The target is RuvC, a bacterial endonuclease that resolves Holliday junctions during DNA recombination. The site spans a group of strands, the adjacent helices and nearby loops, and the binder is a nanobody. All structures are models, and all effects on binding are predictions from those models rather than measurements.

Target sequence: MALDLSLNSTGYAVLDWDSTLNKATVIELGHIDNKKQGRMKWSHGQKLTRIESIINCVIENHNVHTVVREKGVTRFNRATQVIFRVVGVTDLLIWKQLEVTVNEIGITEAKKLITGNGKAEKTEVAAKVQDFLTESVEFAVDDESDAVAVGVAYCLKLEGENKLNG

Starting nanobody sequence: QVQLVESGGGLVQPGGSLRLSCAASGSISRILGMGWYRQAPGEQRESVASMLSRGIPLYADSVKGRFTISRDNAKNTVALQMNSLKPEDTAVYYCHADVNYRRRSREYWGQGTQVTVSS

Backbone model:
Amino acid sequence: MALDLSLNSTGYAVLDWDSTLNKATVIELGHIDNKKQGRMKWSHGQKLTRIESIINCVIENHNVHTVVREKGVTRFNRATQVIFRVVGVTDLLIWKQLEVTVNEIGITEAKKLITGNGKAEKTEVAAKVQDFLTESVEFAVDDESDAVAVGVAYCLKLEGENKLNG
Amino acid sequence: QVQLVESGGGLVQPGGSLRLSCAASGSISRILGMGWYRQAPGEQRESVASMLSRGIPLYADSVKGRFTISRDNAKNTVALQMNSLKPEDTAVYYCHADVNYRRRSREYWGQGTQVTVSS
């Protein structure tokens, strides 16, 4: 399972990777919208609970074995603090349900693995990631394509490591 | 395609009760969660109550103890029992659902039902 964590718009994808084809089949794809047209009065606790509940349901439904997320940036600002609250909740959930550590991949590394360019625009990444899917997928929002890109890039990284070890 | 149909709104005096119901139909593999939002005139839409997949209810602080959410998974319905209604509860109430169909999960909204609490 691949995650693009956000308090207000988490993306998630369940992928089945075929190392022979170097392609993923998208098993489930979605996003969690915790925004309300402007000034939504949801508490952070309510938003976090909804994220946890949906991700747990996805895990239970798909026999997930590996989880990966985008590696967060280290900054002292409100946006970074909010994202790490989501990271904490999802790390706890994934440990309790699967007894695994969540893997990370940096966005620059992910872009480079998918497009050959670590500075690629999101639209290029979303277009190029289709080359690694067994069938074309329509992304409803950027958070969905970001989640798929994180998952595909992580699988490509592991394939490269296996070749070096072989 | 998913449709959410609300019913049960109306006019009620302060202290009264109403029961809202919402039914989901269409292309549904699984409902991940259902709930209720409201929008008063000149205000933003706000969460009222949600029933999550494990039977976990979430309530806005302003409705705790007065409103009760329930869900019938067999009928893909959610209900909101609203007791001790106040004029401040006057709003359009919207049904909301997180729905999985095949490989796609999306959220859907109902068209809304009016609740008016006045003397």
């Amino acid at each position: 399972m691949a995650l693009d964590l956000s308090l207000n718009s988490t993306g998630y994808a369940v992928l089945d990777w075929d190392s022979t084809l170097n392609k993923a089949t998208v098993i489930e794809l979605g996003h969690i919208d915790n925004k309300k047209q402007g000034r939504m009065k949801w508490s952070h606790g309510q938003k976090l609970t909804r994220i946890e509940s949906i991700i747990n349901c996805v895990i239970e439904n798909h026999n997930v074995h590996t989880v990966v997320r985008e590696k967060g940036v280290t900054r002292f600002n409100r946006a970074t603090q909010v994202i790490f609250r989501v990271v904490g909740v999802t790390d706890l959930l994934i440990w309790k349900q699967l007894e695994v550590t969540v893997n990370e991949i940096g966005i620059t590394e992910a872009k480079k693995l998918i497009t050959g360019n670590g500075k690629a625009e999101k639209t290029e990444v979303a277009a190029k990631v289709q080359d690694f899917l067994t069938e074309s997928v329509e992304f409803a929002v950027d958070d969905e394509s970001d989640a798929v890109a994180v998952g595909v890039a992580y699988c490509l990284k592991l394939e490269g490591e296996n070749k070096l070890n072989g | 395609q998913v449709q959410l149909v609300e019913s049960g709104g109306g006019l009620v005096q302060p202290g009264g009760s109403l029961r809202l119901s919402c039914a989901a139909s269409g292309s549904i593999s699984r409902i991940l969660g259902m709930g209720w939002y409201r929008q008063a005139p000149g205000e933003q839409r706000e969460s009222v109550a949600s029933m999550l997949s494990r039977g976990i209810p979430l309530y806005a602080d302003s409705v705790k103890g007065r409103f009760t959410i329930s869900r019938d998974n067999a009928k893909n319905t959610v209900a909101l029992q609203m007791n001790s209604l106040k004029p401040e509860d006057t709003a359009v109430y919207y049904c909301h659902a997180d729905v999985n169909y095949r490989r796609r999960s999306r959220e859907y909204w109902g068209q809304g039902t009016q609740v008016t609490v006045s003397s």

Numbering is sequential along each chain and follows no antibody scheme. All mutations are in the nanobody. Each mutant is made from, and compared with, the best design so far, called the reference.

Versus the starting design, the N100V mutant is predicted to be the stronger binder. In CDR3, Asn100 hydrogen-bonds to target Glu28, whereas valine rests against that residue. Binder Ser105 also loses its bond to Glu28, while binder Arg104 gains contact with target Leu29 and binder Arg106 pairs with target Glu144. Nonpolar contact and these neighboring gains may outweigh the lost hydrogen bonds. N100V is carried forward.

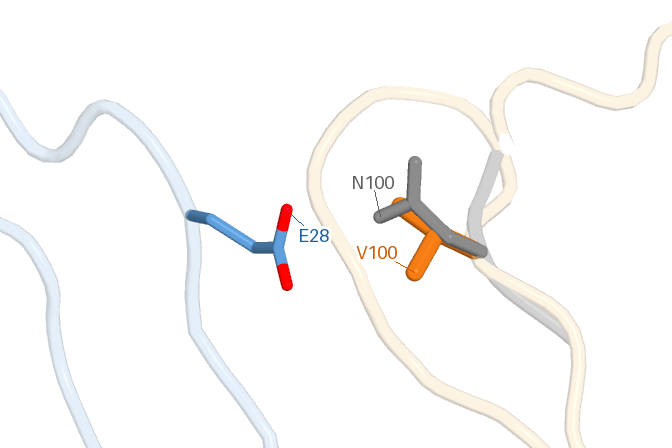
N100V beside target Glu28, with the old side chain in gray, the new one in orange and target residues in blue. Each close-up shows one of several predicted models, with close polar atoms joined by dashes; the description keeps to bonds found in a majority of the models.

Applied to this reference, Y59I is predicted to be detrimental to binding. Position 59, by CDR2, keeps its backbone hydrogen bond to target Gln46, so its own contacts do not explain the result. Nearby, binder Leu52 loses contact with target Thr49 and binder Arg54 gains one with target Glu60. Tyr59 is retained.

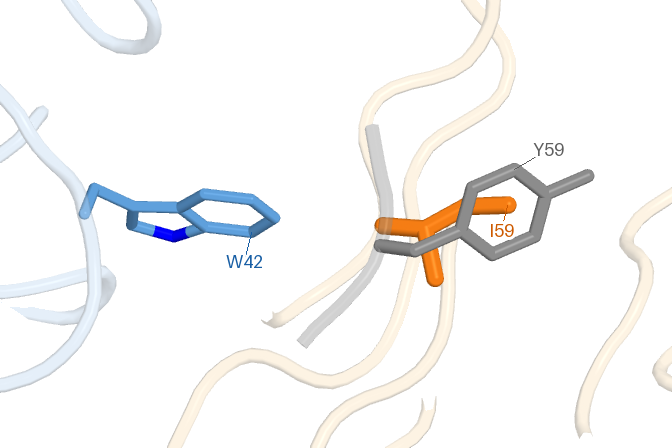
Y59I with target Trp42.

S105R is modeled next, and it appears to impair binding severely. Ser105 in CDR3 hydrogen-bonds to target Tyr12 and the backbone of target His31, while its main chain pairs with that of target Leu29. The mutant cannot be placed reliably on the target. A long, charged side chain probably does not fit so close to the target strand, and serine stays.

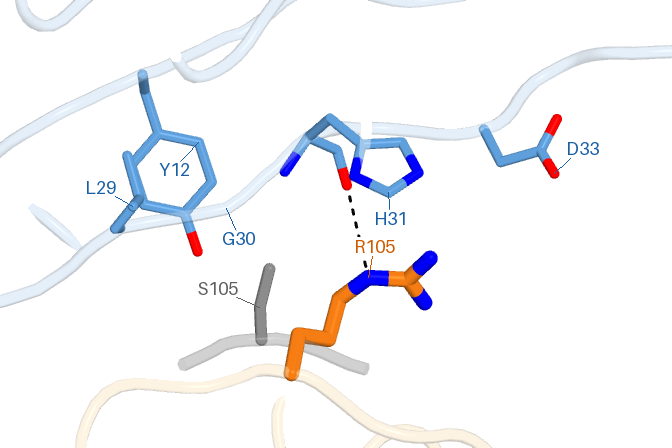
S105R with target Tyr12, Leu29, Gly30, His31 and Asp33.

For R30Y, the predicted effect on binding is favorable. Arg30 in CDR1 forms a salt bridge with target Glu28 and touches target Cys57 and Asn61. Tyrosine keeps the latter contacts and both hydrogen-bonds to Glu28 and lies against it. A ring with a polar tip may suit this partly nonpolar surface better than a flexible cation does. Although binder Arg106 and Glu107 lose salt bridges, this mutant becomes the reference.

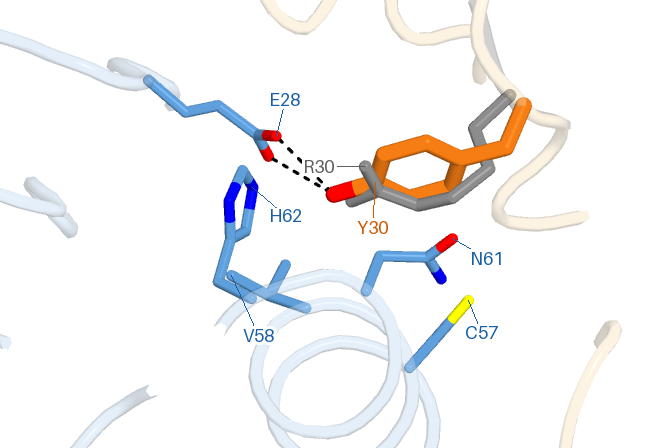
R30Y with target Glu28, Cys57, Val58, Asn61 and His62.

Against that reference, L32F/R54G is expected to bind far more strongly. Leu32 in CDR1 touches Ile54 and Cys57 on a target helix, and phenylalanine extends the contact to Val58, plausibly covering this hydrophobic patch more fully. In CDR2, Arg54 contacts target Ser53 and Cys57 and pairs with target Glu60, whereas glycine makes no persistent contact. Framework Tyr37 of the binder also gains contacts with target Gly38 and Arg39. The contributions of the two mutations cannot be separated, and both are carried forward.

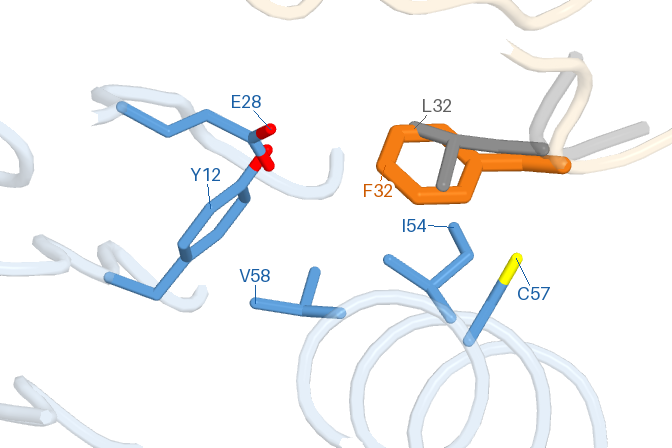
L32F with target Tyr12, Glu28, Ile54, Cys57 and Val58.

F32D is predicted to be highly detrimental to binding. The ring that covers target Ile54, Cys57 and Val58 gives way to a short carboxylate, and modeling yields no dependable complex. Burying a negative charge against nonpolar residues, close to target Glu28, is probably costly. The reference is unchanged.

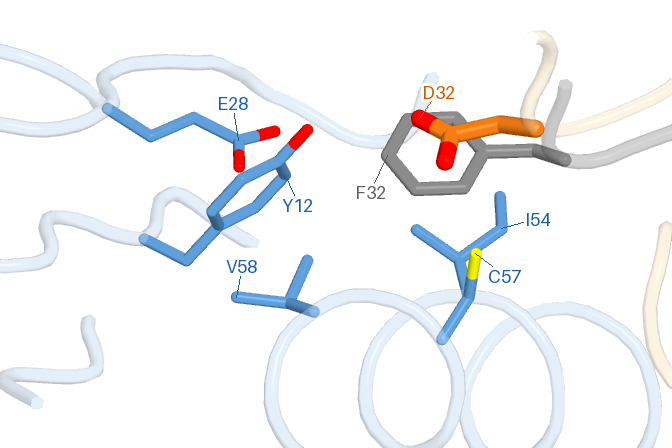
F32D with target Tyr12, Glu28, Ile54, Cys57 and Val58.

In the model, R103S appears to weaken binding greatly. Arg103 in CDR3 hydrogen-bonds to the backbone of target Val26, lies along target Ile27 and forms a salt bridge with target Glu135. Serine keeps the main-chain pairing with target Leu29 and bonds to the Ile27 backbone, but reaches neither Val26 nor Glu135. Arginine's length and charge both seem useful, and it is kept.

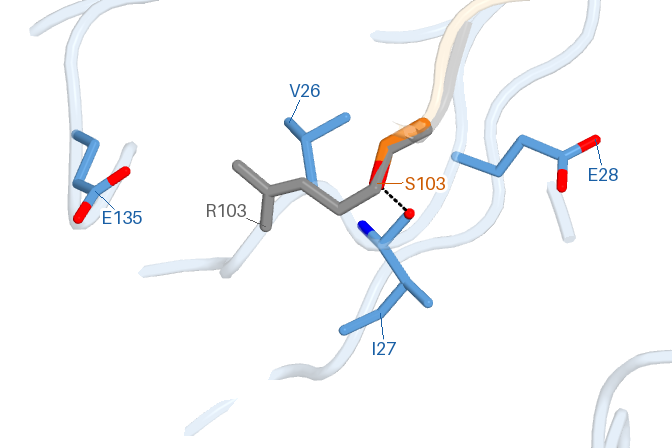
R103S with target Val26, Ile27, Glu28 and Glu135.

The computed verdict on F32T is strongly unfavorable. Of the patch formed by target Ile54, Cys57 and Val58, threonine touches only Cys57. The nanobody shifts, and its Tyr37 loses contacts with target residues 37 to 39. Even without a charge, a small residue seems unable to fill the space, so Phe32 remains.

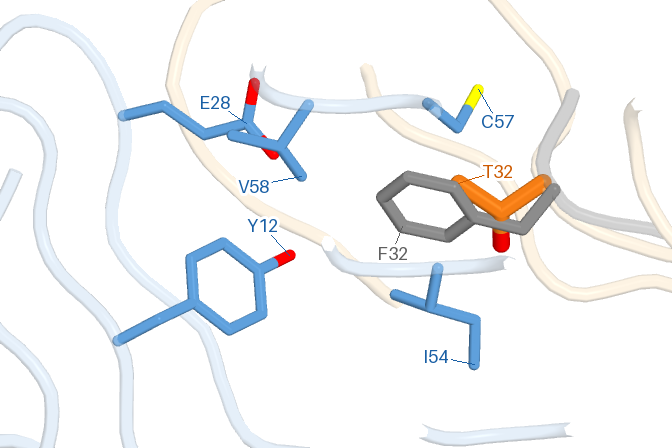
F32T with target Tyr12, Glu28, Ile54, Cys57 and Val58.

Relative to the reference, the R103T mutant is predicted to be the weaker binder. Threonine preserves the contact with target Ile27 and the main-chain bond to target Leu29. Like serine, however, it lacks arginine's links to target Val26 and Glu135, which may account for the decline. The mutation is not adopted.

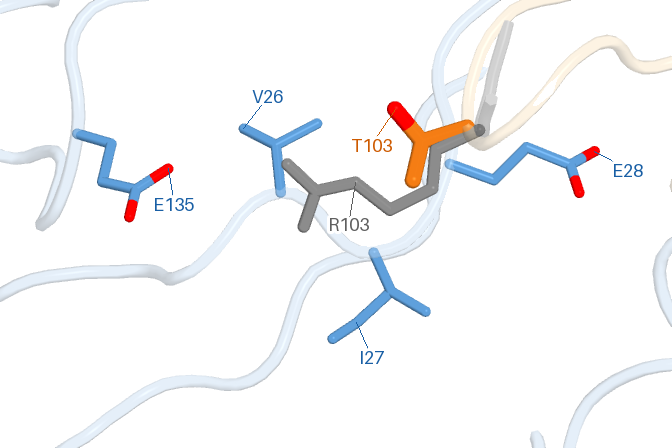
R103T with target Val26, Ile27, Glu28 and Glu135.

Applied together, D98T/R103A is predicted to reduce binding. In CDR3, the salt bridge from Asp98 to target Arg50 becomes a hydrogen bond from threonine, and Ala103 keeps only the main-chain bond to target Leu29. The result fits the other replacements of Arg103, but neither mutation's share is isolated. The contacts do not explain why the pair fares less poorly than R103S. Both are discarded.

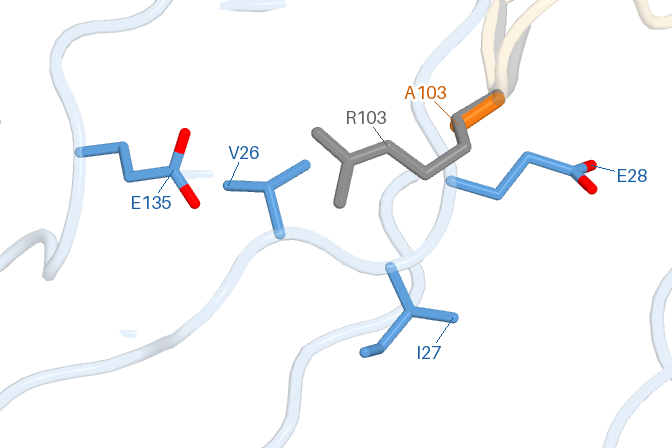
R103A with target Val26, Ile27, Glu28 and Glu135.

When F32W/R104E is modeled, binding appears to be greatly impaired. Tryptophan keeps target Ile54 and reaches target Tyr12, but leaves Cys57 and Val58. Arg104 in CDR3 lies against target Leu29, bonds to the backbone of target Glu138 and pairs with target Glu144, whereas glutamate only grazes Leu29. An oversized ring, an acid facing an acidic surface, or both could be responsible. The reference stands.

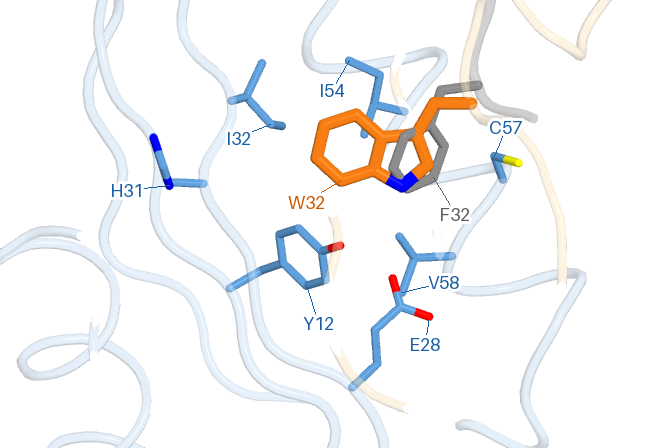
F32W with target Tyr12, Glu28, Ile54, Cys57 and Val58.

The prediction for S105I is strongly unfavorable. Isoleucine keeps the main-chain pairing with target Leu29 and the contact with Tyr12, and adds contacts with target Gly30 and Ile54, but cannot form serine's hydrogen bond to the target His31 backbone. Together with S105R, this suggests that the position needs a small polar side chain more than additional packing. Ser105 is retained.

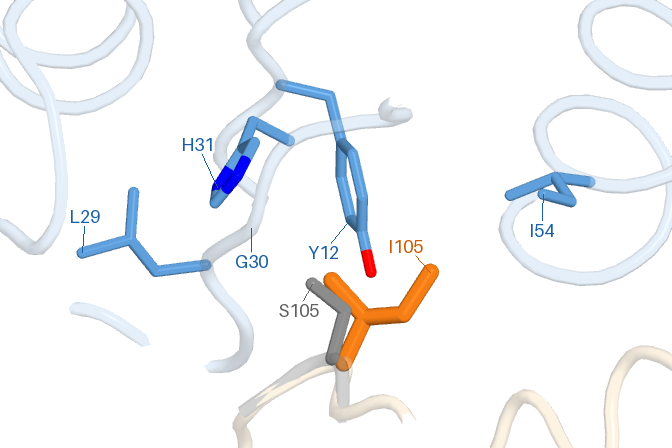
S105I with target Tyr12, Leu29, Gly30, His31 and Ile54.

Versus the reference, the Y59L mutant is expected to bind about equally well. The backbone hydrogen bond to target Gln46 fades to a marginal contact. Because isoleucine keeps this bond and fares worse, albeit in an earlier reference, the bond does not explain the outcomes here. With no clear gain, Tyr59 stays.

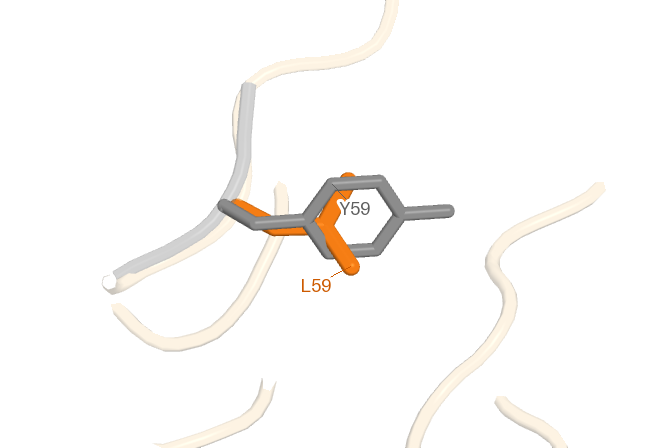
Y59L, with no target residue close enough to be drawn.

E107G is predicted to be very harmful to binding. Glu107 in CDR3 lies near the like charge of target Asp33, but in this reference it also forms a salt bridge with target Arg39. Glycine makes no lasting contact, and binder Tyr37 loses its hold on target Gly38 and Arg39. The lost salt bridge, perhaps with added loop flexibility, seems to outweigh any relief of repulsion. Glutamate is kept.

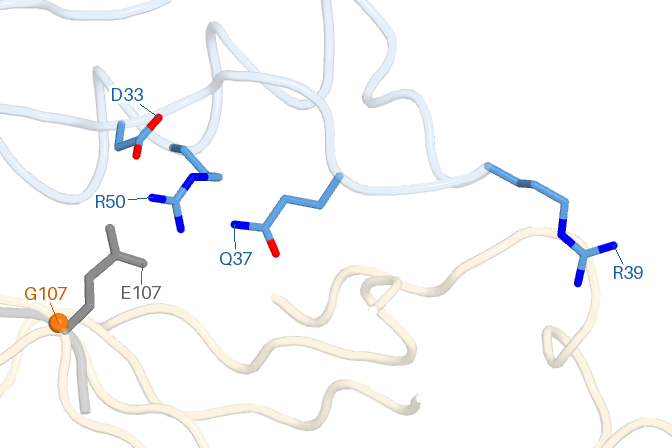
E107G with target Asp33, Gln37, Arg39 and Arg50.

As modeled, D98E appears to leave binding essentially unaffected. The longer acid preserves the salt bridge with target Arg50, suggesting that either length serves. Binder Leu52 and Leu58 gain contact with Arg50, while binder Tyr37 and Ser47 lose contacts with the target loop around Gly38. The reference keeps Asp98.

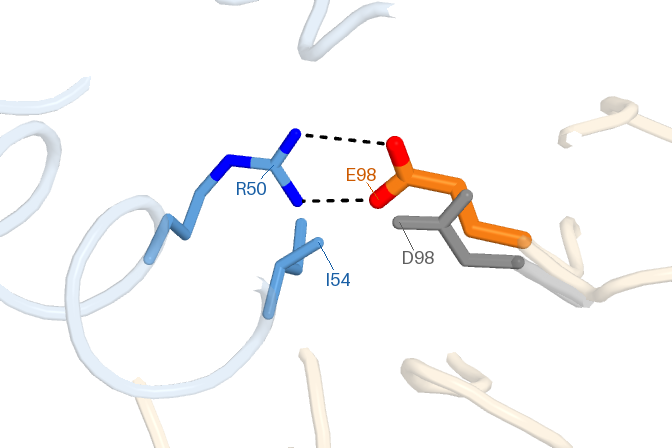
D98E with target Arg50 and Ile54.

For L58T, the computed effect on binding is unfavorable. Leu58 in CDR2 nestles against target Trp42, Gln46 and Thr49, whereas threonine makes no stable contact, and binder Tyr37 and Ser47 again lose loop contacts. The shorter, more polar side chain probably cannot reach and cover this surface. Leucine is retained.

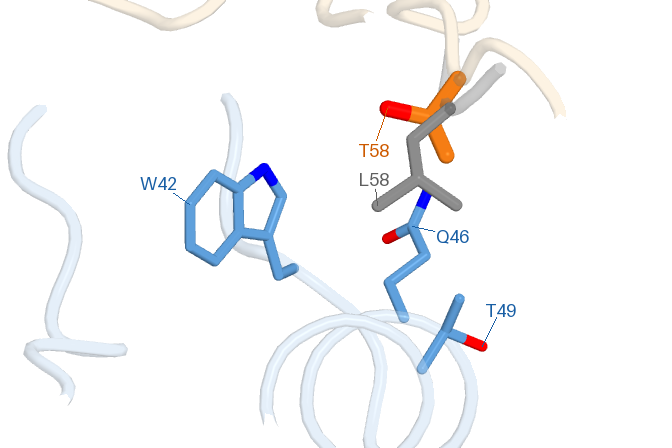
L58T with target Trp42, Gln46 and Thr49.

The best design overall is R30Y/L32F/R54G/N100V. Its interface is modeled with confidence, and it is predicted to bind far more strongly than the starting nanobody.

Final nanobody sequence: QVQLVESGGGLVQPGGSLRLSCAASGSISYIFGMGWYRQAPGEQRESVASMLSGGIPLYADSVKGRFTISRDNAKNTVALQMNSLKPEDTAVYYCHADVVYRRRSREYWGQGTQVTVSS

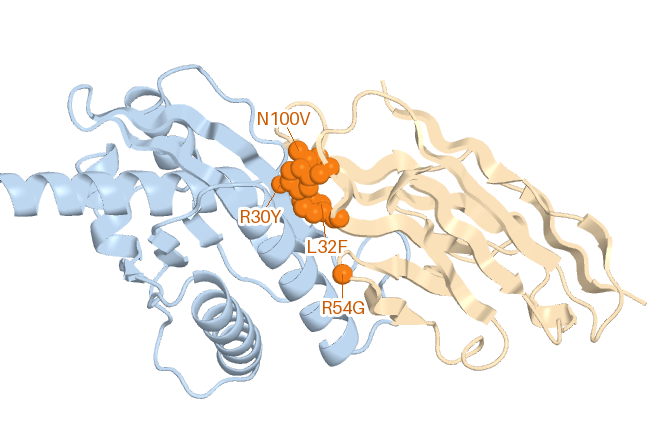
The final complex, with the target in pale blue, the binder in pale orange and the side chains that differ from the start as orange spheres.

On this target, the predictions favor nonpolar coverage of the helical surface combined with polar anchoring along the strand. Binder position 32 is best served by phenylalanine over target Ile54, Cys57 and Val58, and position 58 by leucine near target Trp42. Around target Glu28, tyrosine at binder position 30 and valine at 100 are preferred to the original arginine and asparagine. Glycine is accommodated at binder position 54, although it is tested only alongside Phe32.

In CDR3, the predictions favor main-chain pairing with target Leu29, a small serine at 105, and charges that complement the target: Arg103 toward Glu135, Glu107 toward Arg39, probably Arg104 toward Glu144, and either acid at 98 toward Arg50. Many mutants predicted to be weaker lose contacts between binder Tyr37 and the target loop, but so does the neutral D98E, so this loss alone is not decisive. The changes to avoid, according to the models, are small or charged residues at 32, bulk at 105, shorter side chains at 58, 103 or 107, isoleucine at 59, and tryptophan at 32 combined with glutamate at 104.